# Designing a nanobody against an SseB N-terminal domain protein

The target is an SseB protein N-terminal domain-containing protein from Streptosporangiaceae, possibly a single domain of it: MSDIPLFVPIRIGASFLSLRLFRTPSGTRTAVAFSSSARLAEVLGAEQPWTRISEPGLRGLLQDLGVVGVVVDPTVTPVQRVA

The starting nanobody, numbered sequentially like the target, is: QVQLVESGGGLVQPGGSLRLSCAASGFNIDNYARAWFRQAPGKEREGVSWLLVRYGMETYVDSVKDRFTISRHNANNTVYLQMNMLKPEDTAIYYCAAGTRPGRPGVIYGMHYWGQGTQVTVSS

Co-folded model of the target and the binder:
Amino acid sequence: MSDIPLFVPIRIGASFLSLRLFRTPSGTRTAVAFSSSARLAEVLGAEQPWTRISEPGLRGLLQDLGVVGVVVDPTVTPVQRVA
Amino acid sequence: QVQLVESGGGLVQPGGSLRLSCAASGFNIDNYARAWFRQAPGKEREGVSWLLVRYGMETYVDSVKDRFTISRHNANNTVYLQMNMLKPEDTAIYYCAAGTRPGRPGVIYGMHYWGQGTQVTVSS
Repeated sequence: MSDIPLFVPIRIGASFLSLRLFRTPSGTRTAVAFSSSARLAEVLGAEQPWTRISEPGLRGLLQDLGVVGVVVDPTVTPVQRVA
Repeated sequence: QVQLVESGGGLVQPGGSLRLSCAASGFNIDNYARAWFRQAPGKEREGVSWLLVRYGMETYVDSVKDRFTISRHNANNTVYLQMNMLKPEDTAIYYCAAGTRPGRPGVIYGMHYWGQGTQVTVSS
């Protein structure tokens, strides 16, 4: 049961791979994960690159990156522009 | 000294398959990210696929998902890219790469070692 897949947004550069991070309302940085790629595309757009990772794999990754929070299946992006 | 050597490139018809190999030598790089990049004429180099064993991750750009598979053979420190259902748009020089964590927020791996590249041409 620990192998439930999660889908996380990434950034792909010419020589790097990074996790796309978002800001909470308090200004801290958080990861975002989705239970399906379809949900990810609904919130972040169909062109957002992503990768699949297990929950334990994501936990290890976030620990290694020093990212303390994650939001699973948000209905809107955590990064909001002032309109 | 780390060296990465690609092989397996060539000329193939649309719809065909190729398997690229990336042999690593110089030391054990199992804790490195292993990746494939490609550069088409007149375009910037782009990442294609990453294998991050530490996190159990295989990552692909959307244009190759469901067609390309990255894998590893532990016994010979070799990484493969199986390319199926090839399209003319896949024509490029393919480079294998290996990298470590750079210690920047959000960056999972930065590529430090590069092969010389192998040409893949998809044309009828």

All structures and effects described here come from computation, and none is measured by experiment.

## The CDR3 backbone and CDR2 side chains

What happens when the binder's CDR3 loop changes Gly106 to Leu and Tyr109 to Phe? Predicted affinity stays about the same. Both positions keep their backbone hydrogen bonds, to target Leu19 and Leu17 respectively. Leu106 adds packing against target Leu21, and Phe109 against target Leu17, but to no clear benefit, so the starting design remains the parent sequence.

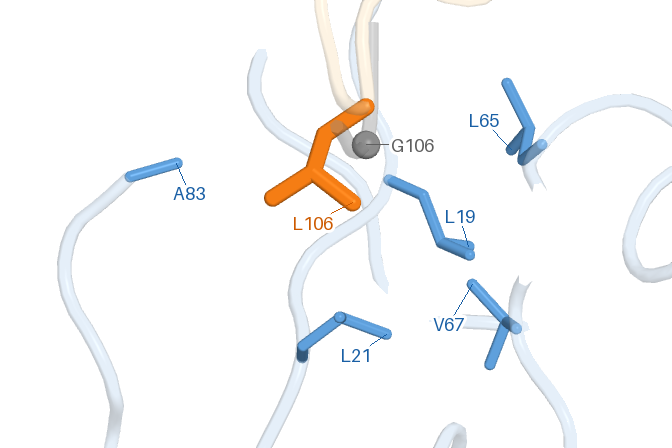
Gly106 to Leu, with the old residue in gray, the new one in orange, and target Leu19, Leu21, Leu65 and Val67 in blue. Only one of the repeated predictions is pictured each time, with dashes for its possible hydrogen bonds; the discussion ignores those that don't recur across predictions.

How does CDR2 respond to Tyr55 to Phe together with Thr59 to Phe? The pair is computed to be highly unfavorable and is dropped. In the parent sequence, Tyr55 hydrogen-bonds to target Asp64 and Thr59 to target Thr51. Both substitutions remove a hydroxyl, and the second adds considerable bulk, but the variant cannot be placed reliably on the target, so the cause is uncertain.

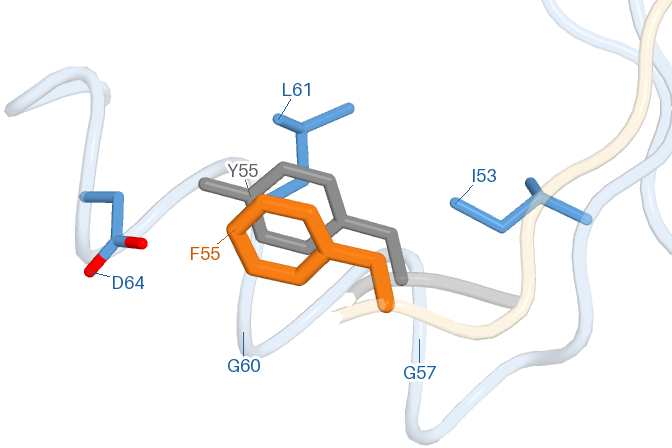
Tyr55 to Phe, with target Gly60, Leu61 and Asp64.

What about Ala33 to Leu in CDR1, with Tyr109 to Phe and Gly110 to Glu in CDR3? This step is expected to enhance affinity, and the variant becomes the parent sequence. Leu33 reaches target Leu17, where alanine had no lasting contact, and Glu110 hydrogen-bonds to target Ser15, which glycine only grazed. Phe109 keeps its backbone bond to target Leu17. Covering a hydrophobic side chain and pairing a hydroxyl could both help, but their effects are not separated here.

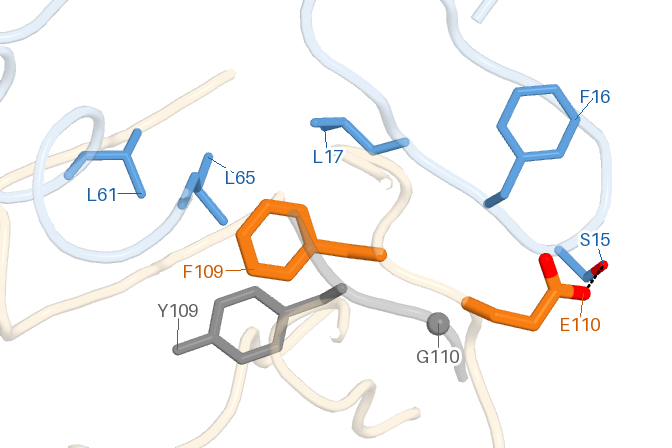
Tyr109 to Phe and Gly110 to Glu, with target Ser15, Phe16 and Leu17.

What follows from combining Tyr55 to Thr, Val107 to Phe and Met111 to Val? The modelled interaction gets much weaker, and the parent sequence stands. Thr55 loses tyrosine's hold on the target helix. Phe107 lies against target Phe16, Ser18 and Ala83, giving up valine's backbone bond to target Leu19 and its packing with Leu21 and Leu65. Val111 preserves the contacts with target Ser15. Positions 55 and 107 change most visibly, though neither can be blamed alone.

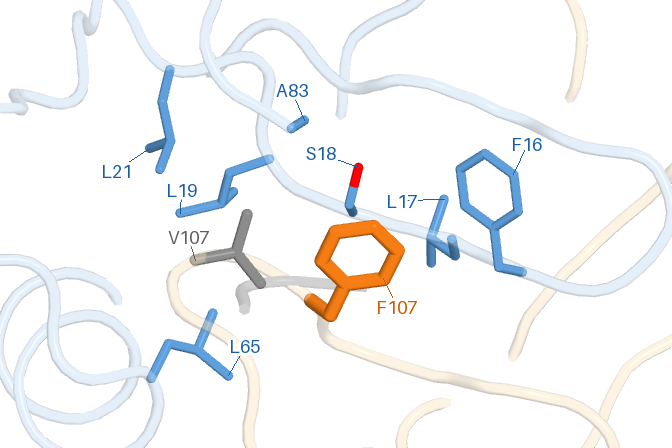
Val107 to Phe, with target Phe16, Ser18, Leu19, Leu21 and Ala83.

## CDR2 beside the target's helix and strand

Does Tyr55 to Ser, on its own, make a difference? Predicted affinity is essentially unchanged, and tyrosine is retained. Serine gives up the hydrogen bond to target Asp64, and binder Arg54 loses its salt bridge to that residue. However, Ser55 sits against target Ile53, Gly57 and Leu61, and its backbone bonds to target Ser54. This alternative arrangement may offset the losses.

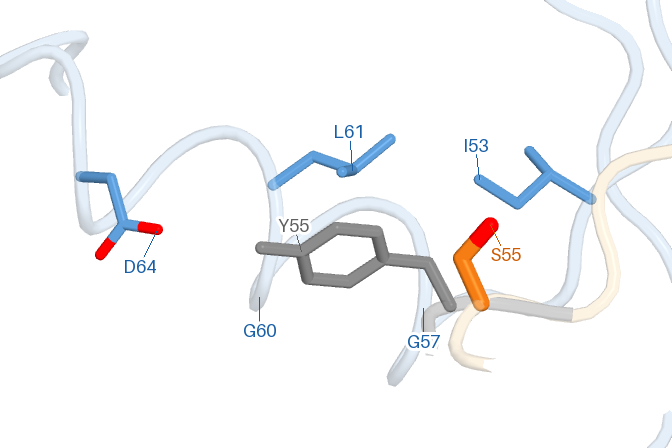
Tyr55 to Ser, with target Ile53, Gly57, Leu61 and Asp64.

How do Glu58 to Thr in CDR2 and Val107 to Thr in CDR3 fare? Together they are computed to be favorable, and both are carried forward. Thr58 keeps the backbone bond to target Thr51 and adds one to the backbone of target Arg52. Thr107 stays bonded to target Leu19 and now packs against it, while binder Arg101 and Arg104 gain contact with target Leu65. Threonine favors extended backbones, which may suit pairing with these target strands.

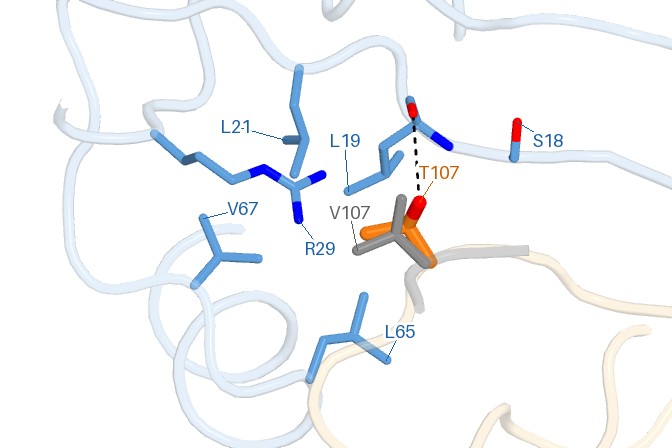
Val107 to Thr, with target Ser18, Leu19, Leu21 and Leu65.

And if the substitution is Tyr55 to Met? It is expected to reduce affinity sharply and is discarded. Like serine, methionine touches target Gly57 and Leu61 and bonds to target Ser54, while the links from binder positions 54 and 55 to target Asp64 disappear. Since serine tolerates those losses, they cannot by themselves explain this result. Binder Thr58 also loses its bond to target Thr51, and Thr59 its packing with target Leu17, so a wider disturbance of CDR2 may be responsible.

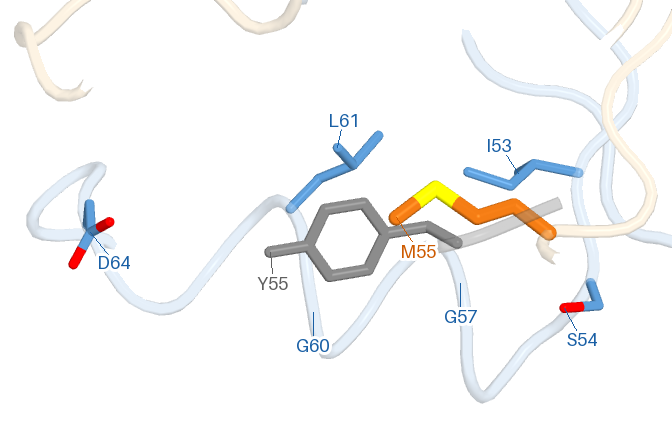
Tyr55 to Met, with target Ser54, Gly57, Leu61 and Asp64.

## The flanks of CDR3

What is the effect of Arg54 to Lys in CDR2, with Glu110 to Lys and His112 to Gln in CDR3? The modelled interaction holds roughly steady, and the set is not adopted. Lys54 preserves the salt bridge to target Asp64, although binder Arg101 loses its own. Position 112 has no stable contact either way. Glu110 by now only brushes target Ser15 and Phe16, as does lysine, which may be why reversing its charge is tolerated.

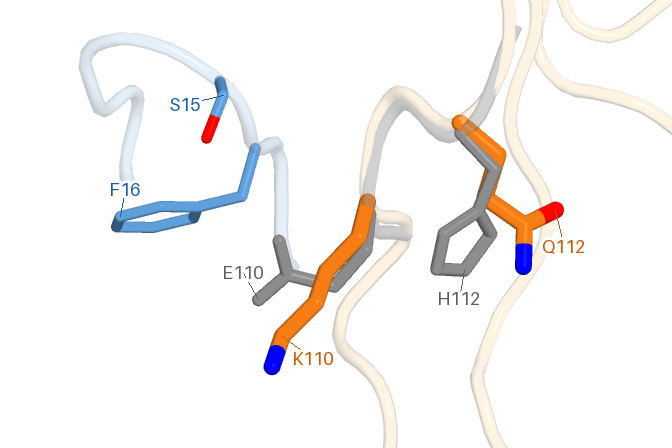
Glu110 to Lys and His112 to Gln, with target Ser15 and Phe16.

Does swapping one hydrophobic side chain for another, Phe109 to Ile, matter? It is computed to be strongly unfavorable, so phenylalanine stays. The backbone bond to target Leu17 survives, but binder Thr58, Thr59 and Arg101 lose contacts with target Arg52, Leu17 and Leu65, respectively. The aromatic ring may support the loops in a way that branched isoleucine cannot.

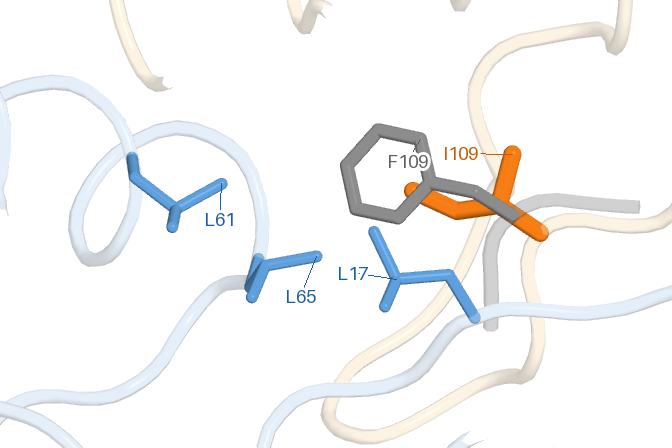
Phe109 to Ile, with target Leu17, Leu61 and Leu65.

What does Gly99 to Leu do near the start of CDR3? Predicted affinity falls steeply, and glycine is kept. Neither residue makes a lasting contact with the target, yet binder Arg101 lets go of target Asp64 and Leu65, and Thr59 of target Leu17. A plausible reading is that the loop needs glycine's small size or flexibility here.

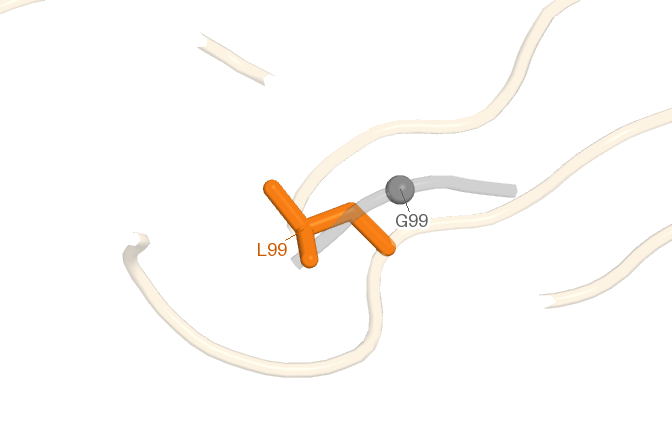
Gly99 to Leu, with no target residue near enough to be drawn.

## CDR2 around Met57

Where do Tyr55 to His, Met57 to Gln and Thr58 to Leu lead? The modelled interaction becomes far weaker, and all are set aside. The parent residues span the target helix and the strand from Thr51 to Ile53, whereas none of their replacements holds a steady contact. The binder shifts, and its framework residues Phe37 and Arg45 meet target Ala14. Losing the CDR2 patch probably drives the decline, though the individual shares are unknown.

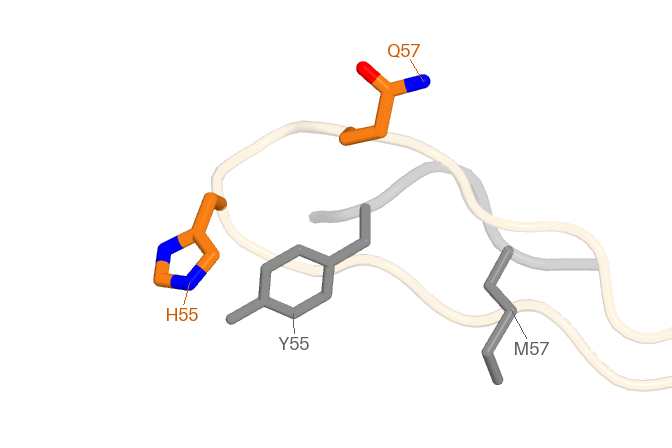
Tyr55 to His and Met57 to Gln, with the old binder laid onto the new pose and no target residue near enough to be drawn.

How does the binder take Arg54 to Ala, Met57 to Ile and Arg101 to His? This combination is expected to reduce affinity greatly and is not kept. It removes both arginines that pair with target Asp64 and puts a branched side chain where methionine rested on target Thr51 and Ile53. Lost charge pairing is a reasonable suspect, but there is no dependable model of the complex to confirm it.

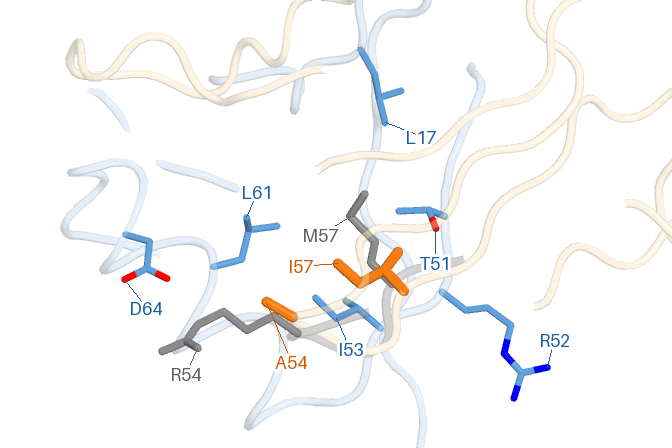
Met57 to Ile and Arg54 to Ala, with target Thr51, Ile53 and Asp64.

## The middle of CDR3, then CDR2

What comes of Ile108 to Thr? The modelled interaction gets stronger, and the substitution joins the parent sequence. Threonine retains isoleucine's packing against target Phe16 and Ser18 and adds a hydrogen bond to that serine. Binder Thr107 now bonds to it too, and Pro105 settles against target Gly66. A small, branched, polar side chain appears to suit this partly polar stretch of strand.

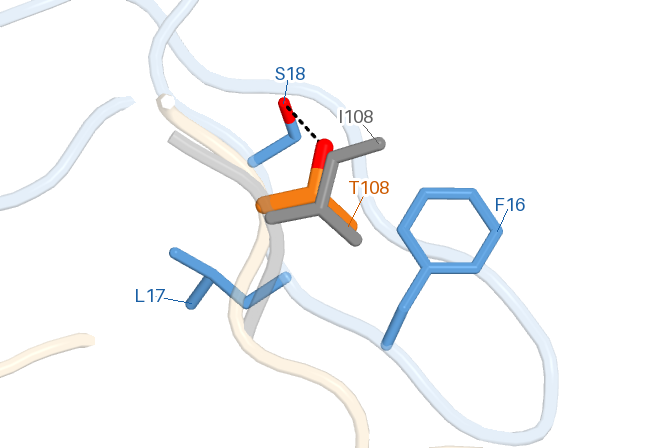
Ile108 to Thr, with target Phe16, Leu17 and Ser18.

What if Thr107 to Val, Thr108 to Ile and Glu110 to Gly restore the starting residues? The reversal is computed to be unfavorable, leaving the parent sequence in place. Packing at positions 107 and 108 persists, but their hydrogen bonds to target Ser18 vanish, and binder Pro105 leaves target Gly66. Position 110 remains marginal. This fits the idea that the threonines contribute through their hydroxyls.

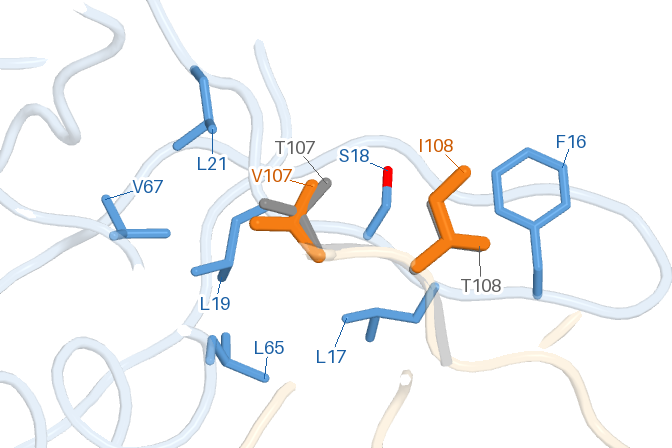
Thr107 to Val and Thr108 to Ile, with target Phe16, Ser18, Leu19 and Leu21.

How do Pro105 to Arg and Gly106 to Pro play out? They are expected to reduce affinity severely and are rejected. In the parent sequence, Pro105 touches target Gly66, and Gly106 forms a backbone hydrogen bond with target Leu65. Proline restricts the backbone and lacks an amide hydrogen, so moving it could distort the loop, although the variant yields no trustworthy pose to inspect.

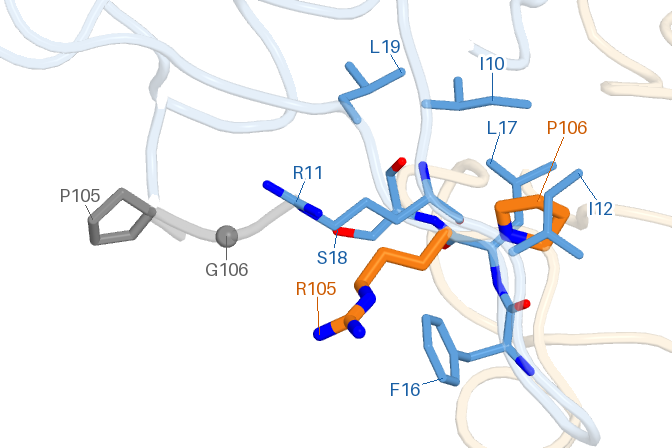
Gly106 to Pro and Pro105 to Arg, with the variant laid onto the earlier design's pose beside target Ile10, Ile12 and Phe16 through Leu19.

What does Met57 to Pro do in CDR2? It is computed to be very unfavorable, so methionine remains. Packing against target Thr51 and Ile53 is lost, and proline only skims target Asp3 and Ser54. The binder shifts, with Tyr55 parting from target Gly60 and Asp64. Both the missing long side chain and the constrained backbone may contribute.

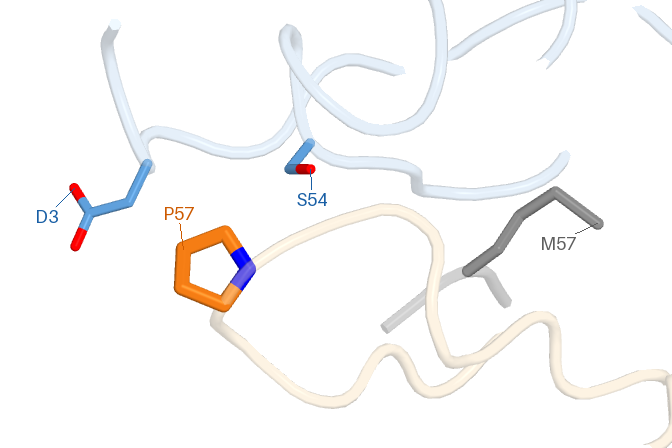
Met57 to Pro, with the old binder laid onto the new pose beside target Asp3 and Ser54.

## The whole interface

The best design carries Ala33 to Leu, Glu58 to Thr, Val107 to Thr, Ile108 to Thr, Tyr109 to Phe and Gly110 to Glu. Its interface is predicted with confidence, and its modelled interaction is far stronger than that of the starting nanobody.

Its sequence is: QVQLVESGGGLVQPGGSLRLSCAASGFNIDNYLRAWFRQAPGKEREGVSWLLVRYGMTTYVDSVKDRFTISRHNANNTVYLQMNMLKPEDTAIYYCAAGTRPGRPGTTFEMHYWGQGTQVTVSS

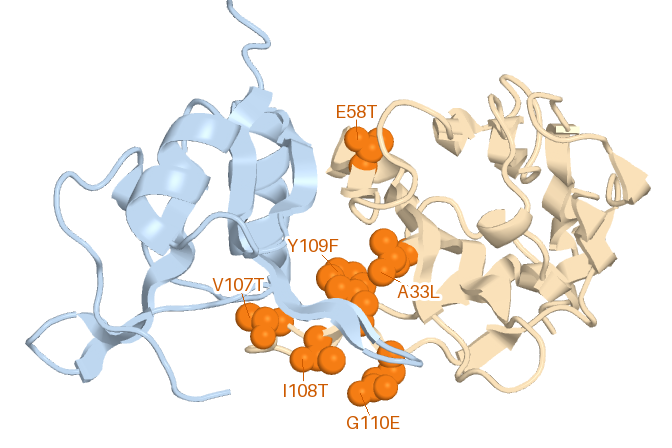
The final complex, with the target in pale blue, the binder in pale orange and the side chains that differ from the start as orange spheres.

So what does this target want from a binder? The predictions favor a CDR3 whose backbone at positions 107, 109 and 111 pairs with target Leu19, Leu17 and Ser15. They favor threonines at 107 and 108 to engage target Ser18, an aromatic ring at 109 and glycine at 99. Positions 110 and 112 appear more permissive.

In CDR2, the favored design has Met57, Thr58 and Thr59 along the target strand around Thr51, and a positive charge at 54 facing target Asp64. At binder position 55, tyrosine and serine are both accommodated against the helix, while methionine is not. The predictions also argue against bulk at 99, isoleucine at 109, proline at 57, and the paired change to Arg105 and Pro106.